The target is an ASCH domain from Neisseriaceae: MKLRPILFSTPMVQAILRGQKTQTRRIVKPQPTGGLRTSPFTQTGYEDKHGYPLKPCPYGYEGDQLWVRETYTKTENGILYKADNPRIEGIKWKSPIFMPRQYSRIILNIKEIRVQRLEQISRDDAHDEGFNCRADFFALFHKLNPDAPENPFVWVIHFN

The starting binder is a nanobody (VHH): QVQLVESGGGLVQPGGSLRLSCAASRSISGKYIVGWYRQAPGKERESVASHGSDGTTKYADSVKGRFTISRDNAKNTVYLQMNSLKPEDTAVYYCTTLYESEFRISWGQGTQVTVSS

Predicted complex (target, then binder):
Amino acid sequence: MKLRPILFSTPMVQAILRGQKTQTRRIVKPQPTGGLRTSPFTQTGYEDKHGYPLKPCPYGYEGDQLWVRETYTKTENGILYKADNPRIEGIKWKSPIFMPRQYSRIILNIKEIRVQRLEQISRDDAHDEGFNCRADFFALFHKLNPDAPENPFVWVIHFN
Amino acid sequence: QVQLVESGGGLVQPGGSLRLSCAASRSISGKYIVGWYRQAPGKERESVASHGSDGTTKYADSVKGRFTISRDNAKNTVYLQMNSLKPEDTAVYYCTTLYESEFRISWGQGTQVTVSS
Repeated sequence: MKLRPILFSTPMVQAILRGQKTQTRRIVKPQPTGGLRTSPFTQTGYEDKHGYPLKPCPYGYEGDQLWVRETYTKTENGILYKADNPRIEGIKWKSPIFMPRQYSRIILNIKEIRVQRLEQISRDDAHDEGFNCRADFFALFHKLNPDAPENPFVWVIHFN
Repeated sequence: QVQLVESGGGLVQPGGSLRLSCAASRSISGKYIVGWYRQAPGKERESVASHGSDGTTKYADSVKGRFTISRDNAKNTVYLQMNSLKPEDTAVYYCTTLYESEFRISWGQGTQVTVSS
């Protein structure tokens, strides 16, 4: 069992805390060429159509854990999280990238990791991603991954 | 989603044998490839053995002739017979299923095998 960091924006942290968000999709890098097939002697069980193995998911395997990096600030009285305090003004919030492990309060347990095409996301999956609809999910995904193909392969990480 | 539970791991002396079992939560007959992976401390997870839906078996070179994978579709169970165990076989062993027509792998929770004097 290994513990790895994962970054979430404030709205996604809020979705996790209210119990809505139980999935996250992260682009496969590098993208497989020509599609995917099963390959039981690669580390991941997959290879592209040219025989190049798919690299392991950077977030680990089923049974591993994730510690969440979220927008925060340190005060003399402790740590404030933007997810709990979205309306407080006059605070200089720090990026999730800079959060050290000791300030993280959310541990996620990986229940399943699979690979799918981005467009295979269902309406229910989009809800479990923390969105109201598939269109809102696609808009944010492509904003965060501007160089990605239109319908890339993604790691689908299920957590609780 | 297939849930998998491994059992049969433990501590064994070099040259000894263990039989690992993996119970599946649903039928593994048909188009499932079943297999065993292992992960030693500080190392990457590696494939050990696979059993295709057509009955074809494959093994990592490091275990050929010593390990045998089998399945009992009526019991939804996968086995790994491990003979002539070596200290290098010490690892957590994971059962897997792979549905041939989908990009979906299921993993068990793992069972520890320790080969030590």

Residues are numbered sequentially along each chain, not by an antibody scheme. The site takes in the target's stretch from Leu36 to Tyr46, a loop carrying Tyr61 and Glu62, and strand residues from Lys111 to Val115, with Phe153 nearby. The nanobody's framework and CDR2 meet the target loop around Pro40 and Phe41, while CDR3 lies against the target's Leu36, Thr38 and Tyr46.

Every complex here is a computed model, and every binding outcome is a prediction drawn from such models, not a measurement. Each variant is made from the incumbent, the best design so far, and compared with it.

What happens when S50T and K58W are made together in CDR2?

Prediction: The modelled interaction gets weaker. In the starting design, Ser50 rests on the target's Pro40 and Lys58 on its Phe41. Both replacements add bulk, which may crowd this loop, but the variant has no reliable pose and the two effects cannot be separated. The starting design remains the incumbent.

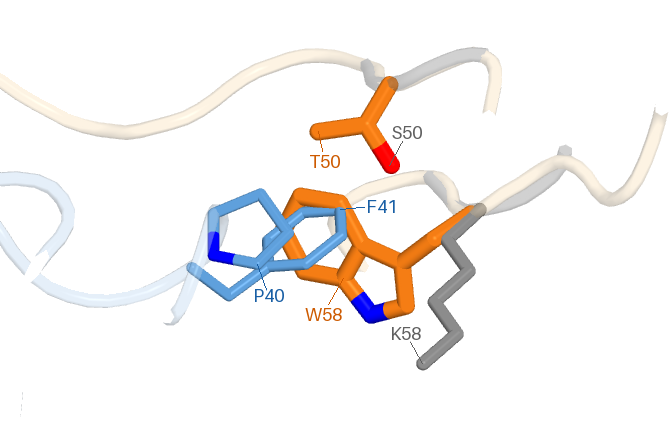
S50T and K58W laid onto the earlier pose near target Pro40 and Phe41, with old side chains gray, new ones orange and target residues blue. In every panel, a dashed line is a polar contact in that particular model; only those that persist from model to model count as bonds in the text.

How does the binder respond to I105Y in CDR3?

Prediction: Predicted affinity is lower. Ile105 only grazes the target's Thr44, Tyr46, Glu62 and Ile113, so a larger residue might seem a way to close the gap. Yet with tyrosine the complex cannot be modelled with confidence, and light contact may not mean spare room. Ile105 stays.

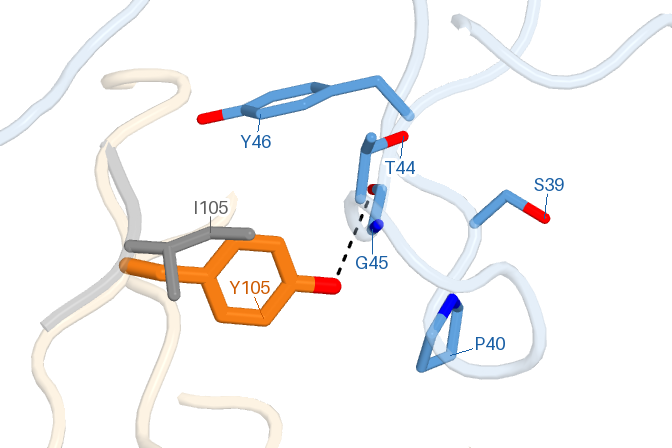
I105Y near target Ser39, Pro40, Thr44, Gly45 and Tyr46.

What does K58W do by itself?

Prediction: It weakens the modelled interaction. Lysine can lay its flexible hydrocarbon stem against the target's Phe41, whereas a rigid indole needs a broad space of the right shape. That is a plausible reason, though the pose is too uncertain to confirm it. This change is costly even without S50T, and is dropped.

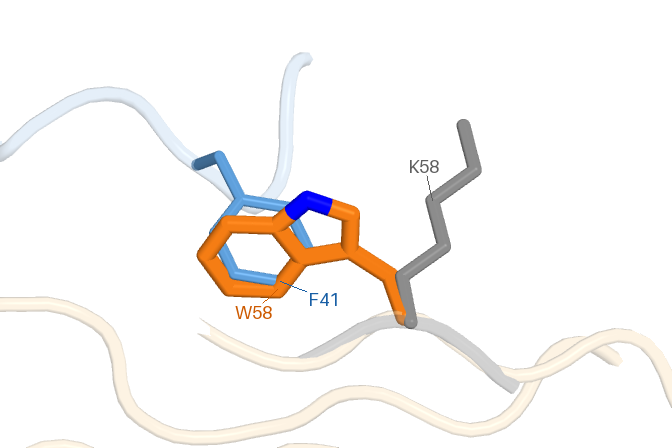
K58W laid onto the earlier pose beside target Phe41.

And I105D, which brings in a short acidic side chain?

Prediction: Affinity is predicted to be lower, with no trustworthy pose. Aspartate gives up isoleucine's nonpolar surface and may put a negative charge near the target's Glu62, which the old side chain brushes. The incumbent is unchanged.

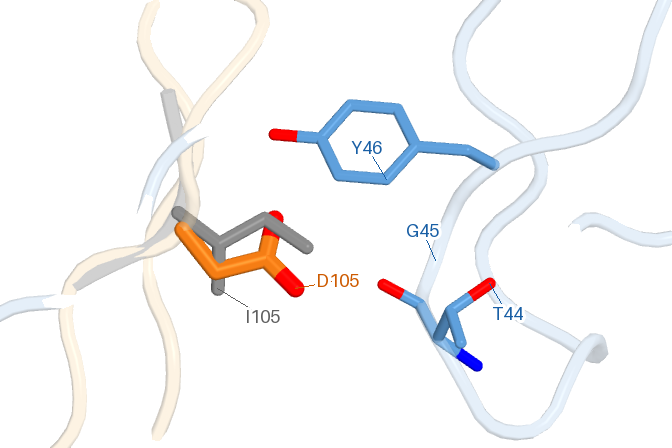
I105D laid onto the earlier pose near target Thr44, Gly45 and Tyr46.

What follows from pairing R104V with I105W?

Prediction: The modelled interaction is weaker. The binder's Arg104 makes a backbone hydrogen bond to the target's Tyr46 but sits near the like charge of its Arg114. Valine removes that charge, while tryptophan greatly enlarges the lightly engaged residue next door. No dependable pose emerges to show which matters, and neither change is kept.

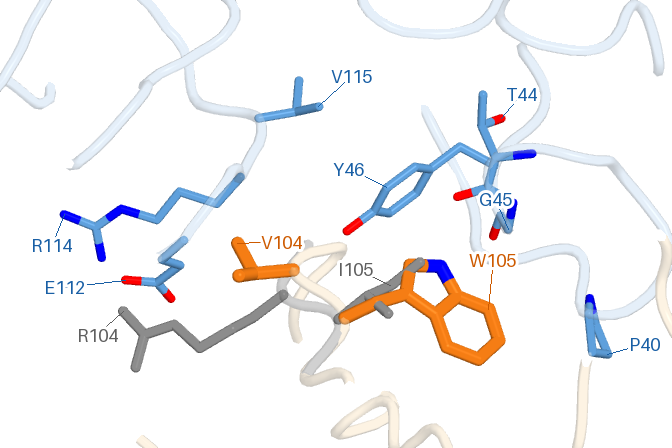
R104V and I105W laid onto the earlier pose near target Pro40, Thr44, Gly45, Tyr46, Glu112, Arg114 and Val115.

What if F103L replaces a CDR3 ring with an aliphatic side chain?

Prediction: Predicted affinity is much higher. Phe103 lies against the target's Leu36 and Tyr46. Leu103 keeps Leu36, adds the target's Arg37, and takes over the backbone hydrogen bond to Tyr46 from the binder's Arg104. The binder's Ile33 and Leu98 also gain contact with the target's Pro40 and Ser39, respectively. The smaller hydrophobic residue seems to let the loop seat itself better. This variant becomes the incumbent.

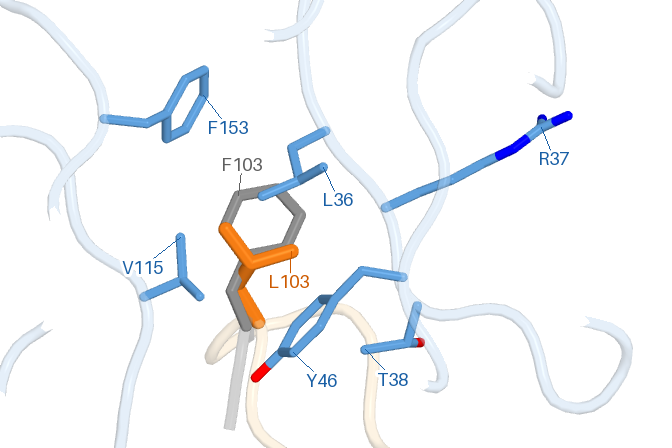
F103L among target Leu36, Arg37, Thr38, Tyr46, Val115 and Phe153.

On this background, how does I105K fare?

Prediction: The modelled interaction gets much weaker. Ile105 now sits against the target's Gly45 and Tyr46, and lysine merely skims them and Thr44. The binder's Leu98 also loses the target's Ser39 and Pro40, and Leu103 loses Arg37. A long, charged side chain here appears to unsettle its neighbours, so isoleucine is retained.

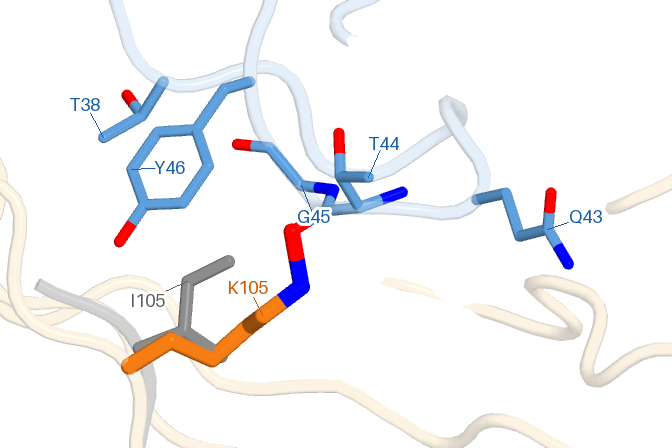
I105K near target Thr38, Gln43, Thr44, Gly45 and Tyr46.

What is the effect of L98I, at the start of CDR3?

Prediction: Predicted affinity is about the same. Leu98 spans the target's Thr38, Ser39 and Pro40. Its isomer, branched closer to the backbone, keeps Thr38 and Pro40 but lets go of Ser39, apparently at little cost in this setting. The incumbent stands.

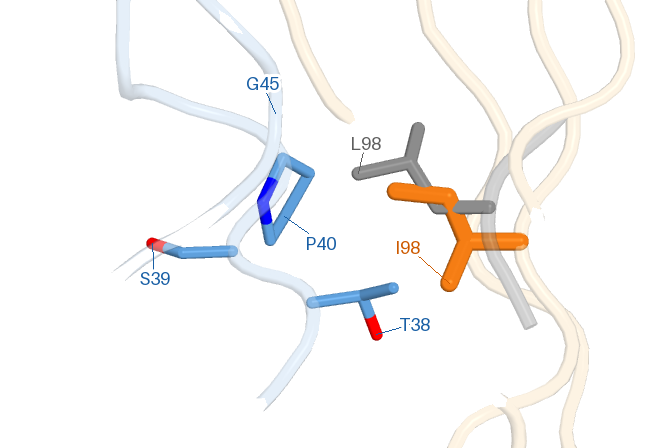
L98I near target Thr38, Ser39, Pro40 and Gly45.

How about I105F, an aromatic ring with no polar group?

Prediction: Affinity is predicted to be far lower. Isoleucine's fit against the target's Gly45 and Tyr46 gives way to a complex with no convincing pose. Phenylalanine is hydrophobic and lacks tyrosine's hydroxyl, so the likelier problem is the ring's size or shape. The change is discarded.

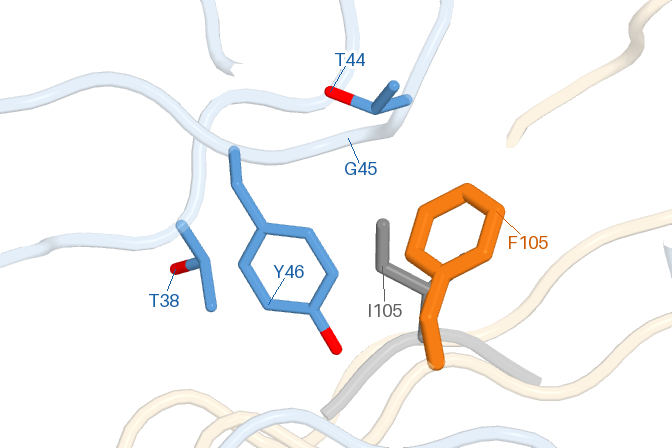
I105F near target Thr38, Thr44, Gly45 and Tyr46.

Where does L98T, a smaller and more polar choice, lead?

Prediction: The modelled interaction holds roughly steady. Thr98 keeps the target's Thr38 but loses Ser39 and Pro40. Meanwhile the binder's Glu44 settles against the target's Gln43, and Ile105 reaches Thr38, which may offset the loss. Leu98 stays.

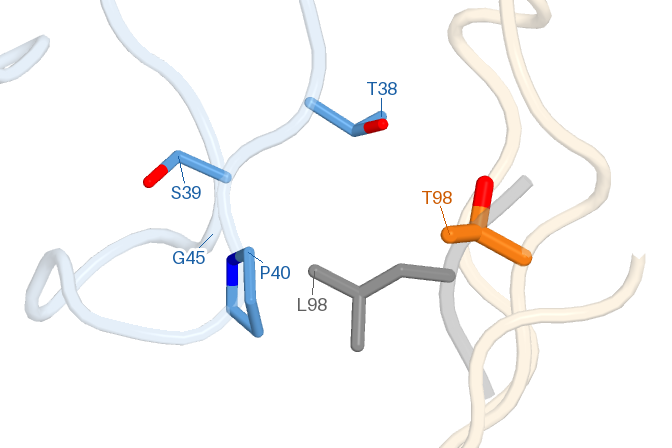
L98T near target Thr38, Ser39, Pro40 and Gly45.

What comes of E100Q, which turns a CDR3 acid into an amide?

Prediction: Predicted affinity is higher. Glu100 leans on the target's Arg37, whereas Gln100 only brushes Thr38, so the local contacts do not explain the gain. Further along, the binder's Glu102 acquires a backbone hydrogen bond to the target's Arg114, suggesting a helpful shift of the loop. This variant is the new incumbent.

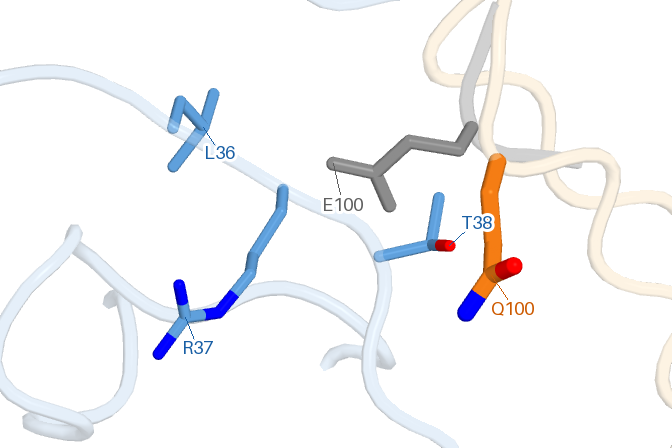
E100Q near target Leu36, Arg37 and Thr38.

With Gln100 in place, what does L98I do?

Prediction: This time the modelled interaction is much weaker. As before, isoleucine holds the target's Thr38 and Pro40 and misses Ser39, but now the backbone hydrogen bond from the binder's Glu102 to the target's Arg114 disappears too. The same change may cost more because there is a better loop arrangement to disturb. Leucine is kept.

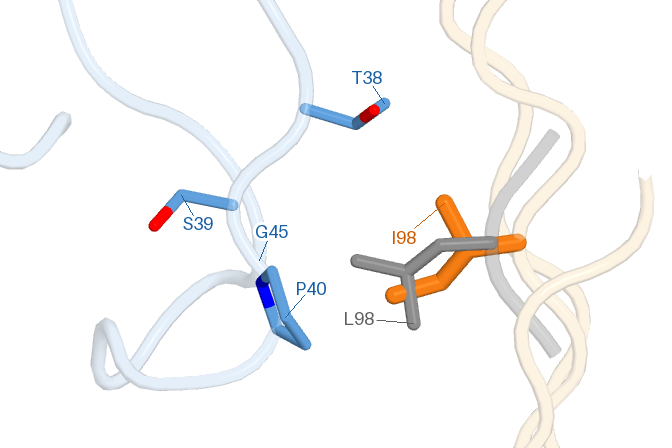
L98I beside target Thr38, Ser39, Pro40 and Gly45.

What do L98Y and L103Y do together?

Prediction: They leave predicted affinity far lower. In the incumbent, Leu98 covers the target's Thr38 to Pro40, while Leu103 contacts its Leu36 and Arg37 and bonds through the backbone to Tyr46. The tyrosines may overfill these spaces, but without a credible pose or separate tests, neither can be singled out. Both leucines remain.

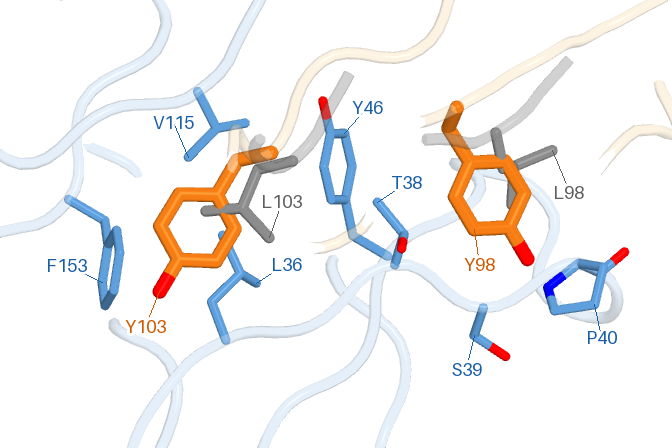
L98Y and L103Y near target Leu36, Thr38, Ser39, Pro40, Tyr46, Val115 and Phe153.

How is the isomer swap L103I received?

Prediction: The modelled interaction becomes far weaker. Ile103 touches the target's Leu36, Tyr46 and Val115, but gives up Arg37 and the backbone hydrogen bond to Tyr46. The binder's Glu102 loses its bond to the target's Arg114 as well, although Gln100 gains contact with Thr38. Branching beside the backbone probably hinders the main-chain pairing that leucine allows. Leu103 stays.

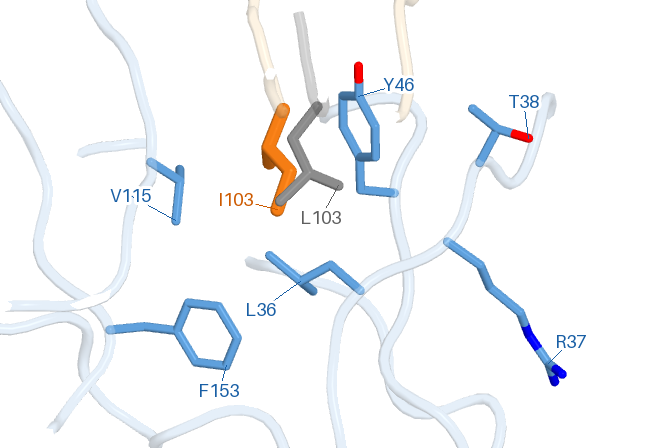
L103I among target Leu36, Arg37, Thr38, Tyr46, Val115 and Phe153.

What happens when I33D in CDR1 accompanies I105V?

Prediction: The modelled interaction gets stronger. Asp33 retains only a trace of Ile33's contact with the target's Pro40. Val105 preserves the packing on the target's Gly45 and Tyr46 and adds a backbone hydrogen bond to Tyr46, while the binder's Leu98 now reaches Gly45. The shorter valine may let the chains draw closer, but neither change is tested alone, so the credit belongs to the pair. Both enter the incumbent.

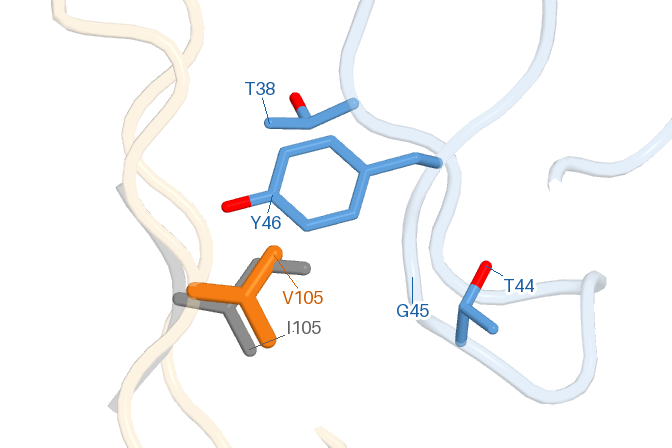
I105V near target Thr38, Thr44, Gly45 and Tyr46.

From here, what does V105W bring?

Prediction: Predicted affinity is much lower. Valine lies on the target's Gly45 and Tyr46 with its backbone bonded to the latter, whereas the tryptophan variant cannot be placed reliably. Together with tyrosine and phenylalanine, this suggests little room for a ring. Val105 is retained.

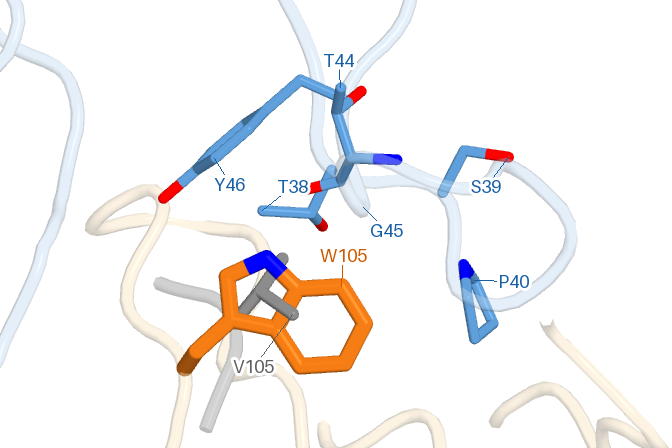
V105W near target Thr38, Ser39, Pro40, Thr44, Gly45 and Tyr46.

And if L98V and E102D shorten two CDR3 side chains at once?

Prediction: The modelled interaction weakens greatly. Asp102 keeps the backbone hydrogen bond to the target's Arg114 and adds a salt bridge with it, and the binder's Ser50 gains the target's Phe41. However, Val98 holds only the target's Thr38 and Pro40, losing Ser39 and Gly45, and the binder's Val105 loses its backbone bond to Tyr46. The losses seem to outweigh the gains, though the two changes cannot be judged separately. Neither is adopted.

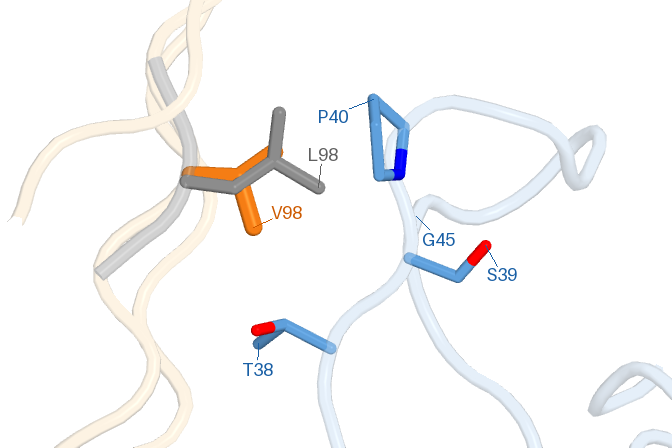
L98V near target Thr38, Ser39, Pro40 and Gly45.

The best design overall carries I33D, E100Q, F103L and I105V. Its predicted affinity is far higher than that of the starting design, and its interface is modelled with confidence.

Its sequence is: QVQLVESGGGLVQPGGSLRLSCAASRSISGKYDVGWYRQAPGKERESVASHGSDGTTKYADSVKGRFTISRDNAKNTVYLQMNSLKPEDTAVYYCTTLYQSELRVSWGQGTQVTVSS

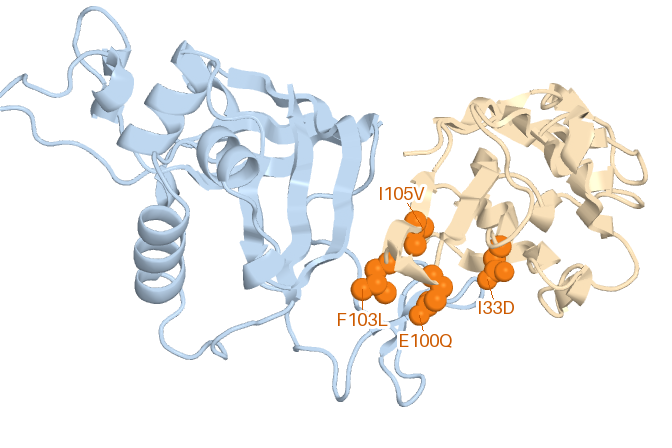
The whole final complex, with the target pale blue, the binder pale orange and side chains that differ from the start as orange spheres.

So what does this target want from a binder? The predictions favor a CDR3 that fits closely enough to make backbone hydrogen bonds, from Leu103 and Val105 to the target's Tyr46 and from Glu102 to its Arg114. Position 103 does best with leucine, ahead of phenylalanine or isoleucine. Position 105 suits a compact aliphatic residue, either isoleucine or, alongside Asp33, valine. Leucine is the safest choice at 98, spanning the target's Thr38 to Pro40 and Gly45. Neutral glutamine is preferred to glutamate at 100, and in the final model it hydrogen bonds to the target's Thr38. That model also has the binder's Arg104 in a salt bridge with the target's Glu112.

Around this core, the binder's Tyr37 and Ser47 bond to the backbone of the target's Pro40 loop, Ser50 and Lys58 rest on its Pro40 and Phe41, and Arg45 and Trp107 meet its Tyr61. Most of these positions are untested, so their role is read from the model alone.

The predictions argue against rings or charges at 105, tryptophan at 58, and tyrosines at 98 and 103 together. They also caution against assuming that an isomer swap is harmless, or that a new salt bridge ensures a gain. They favor moderately sized side chains that leave CDR3's backbone free to pair with the target.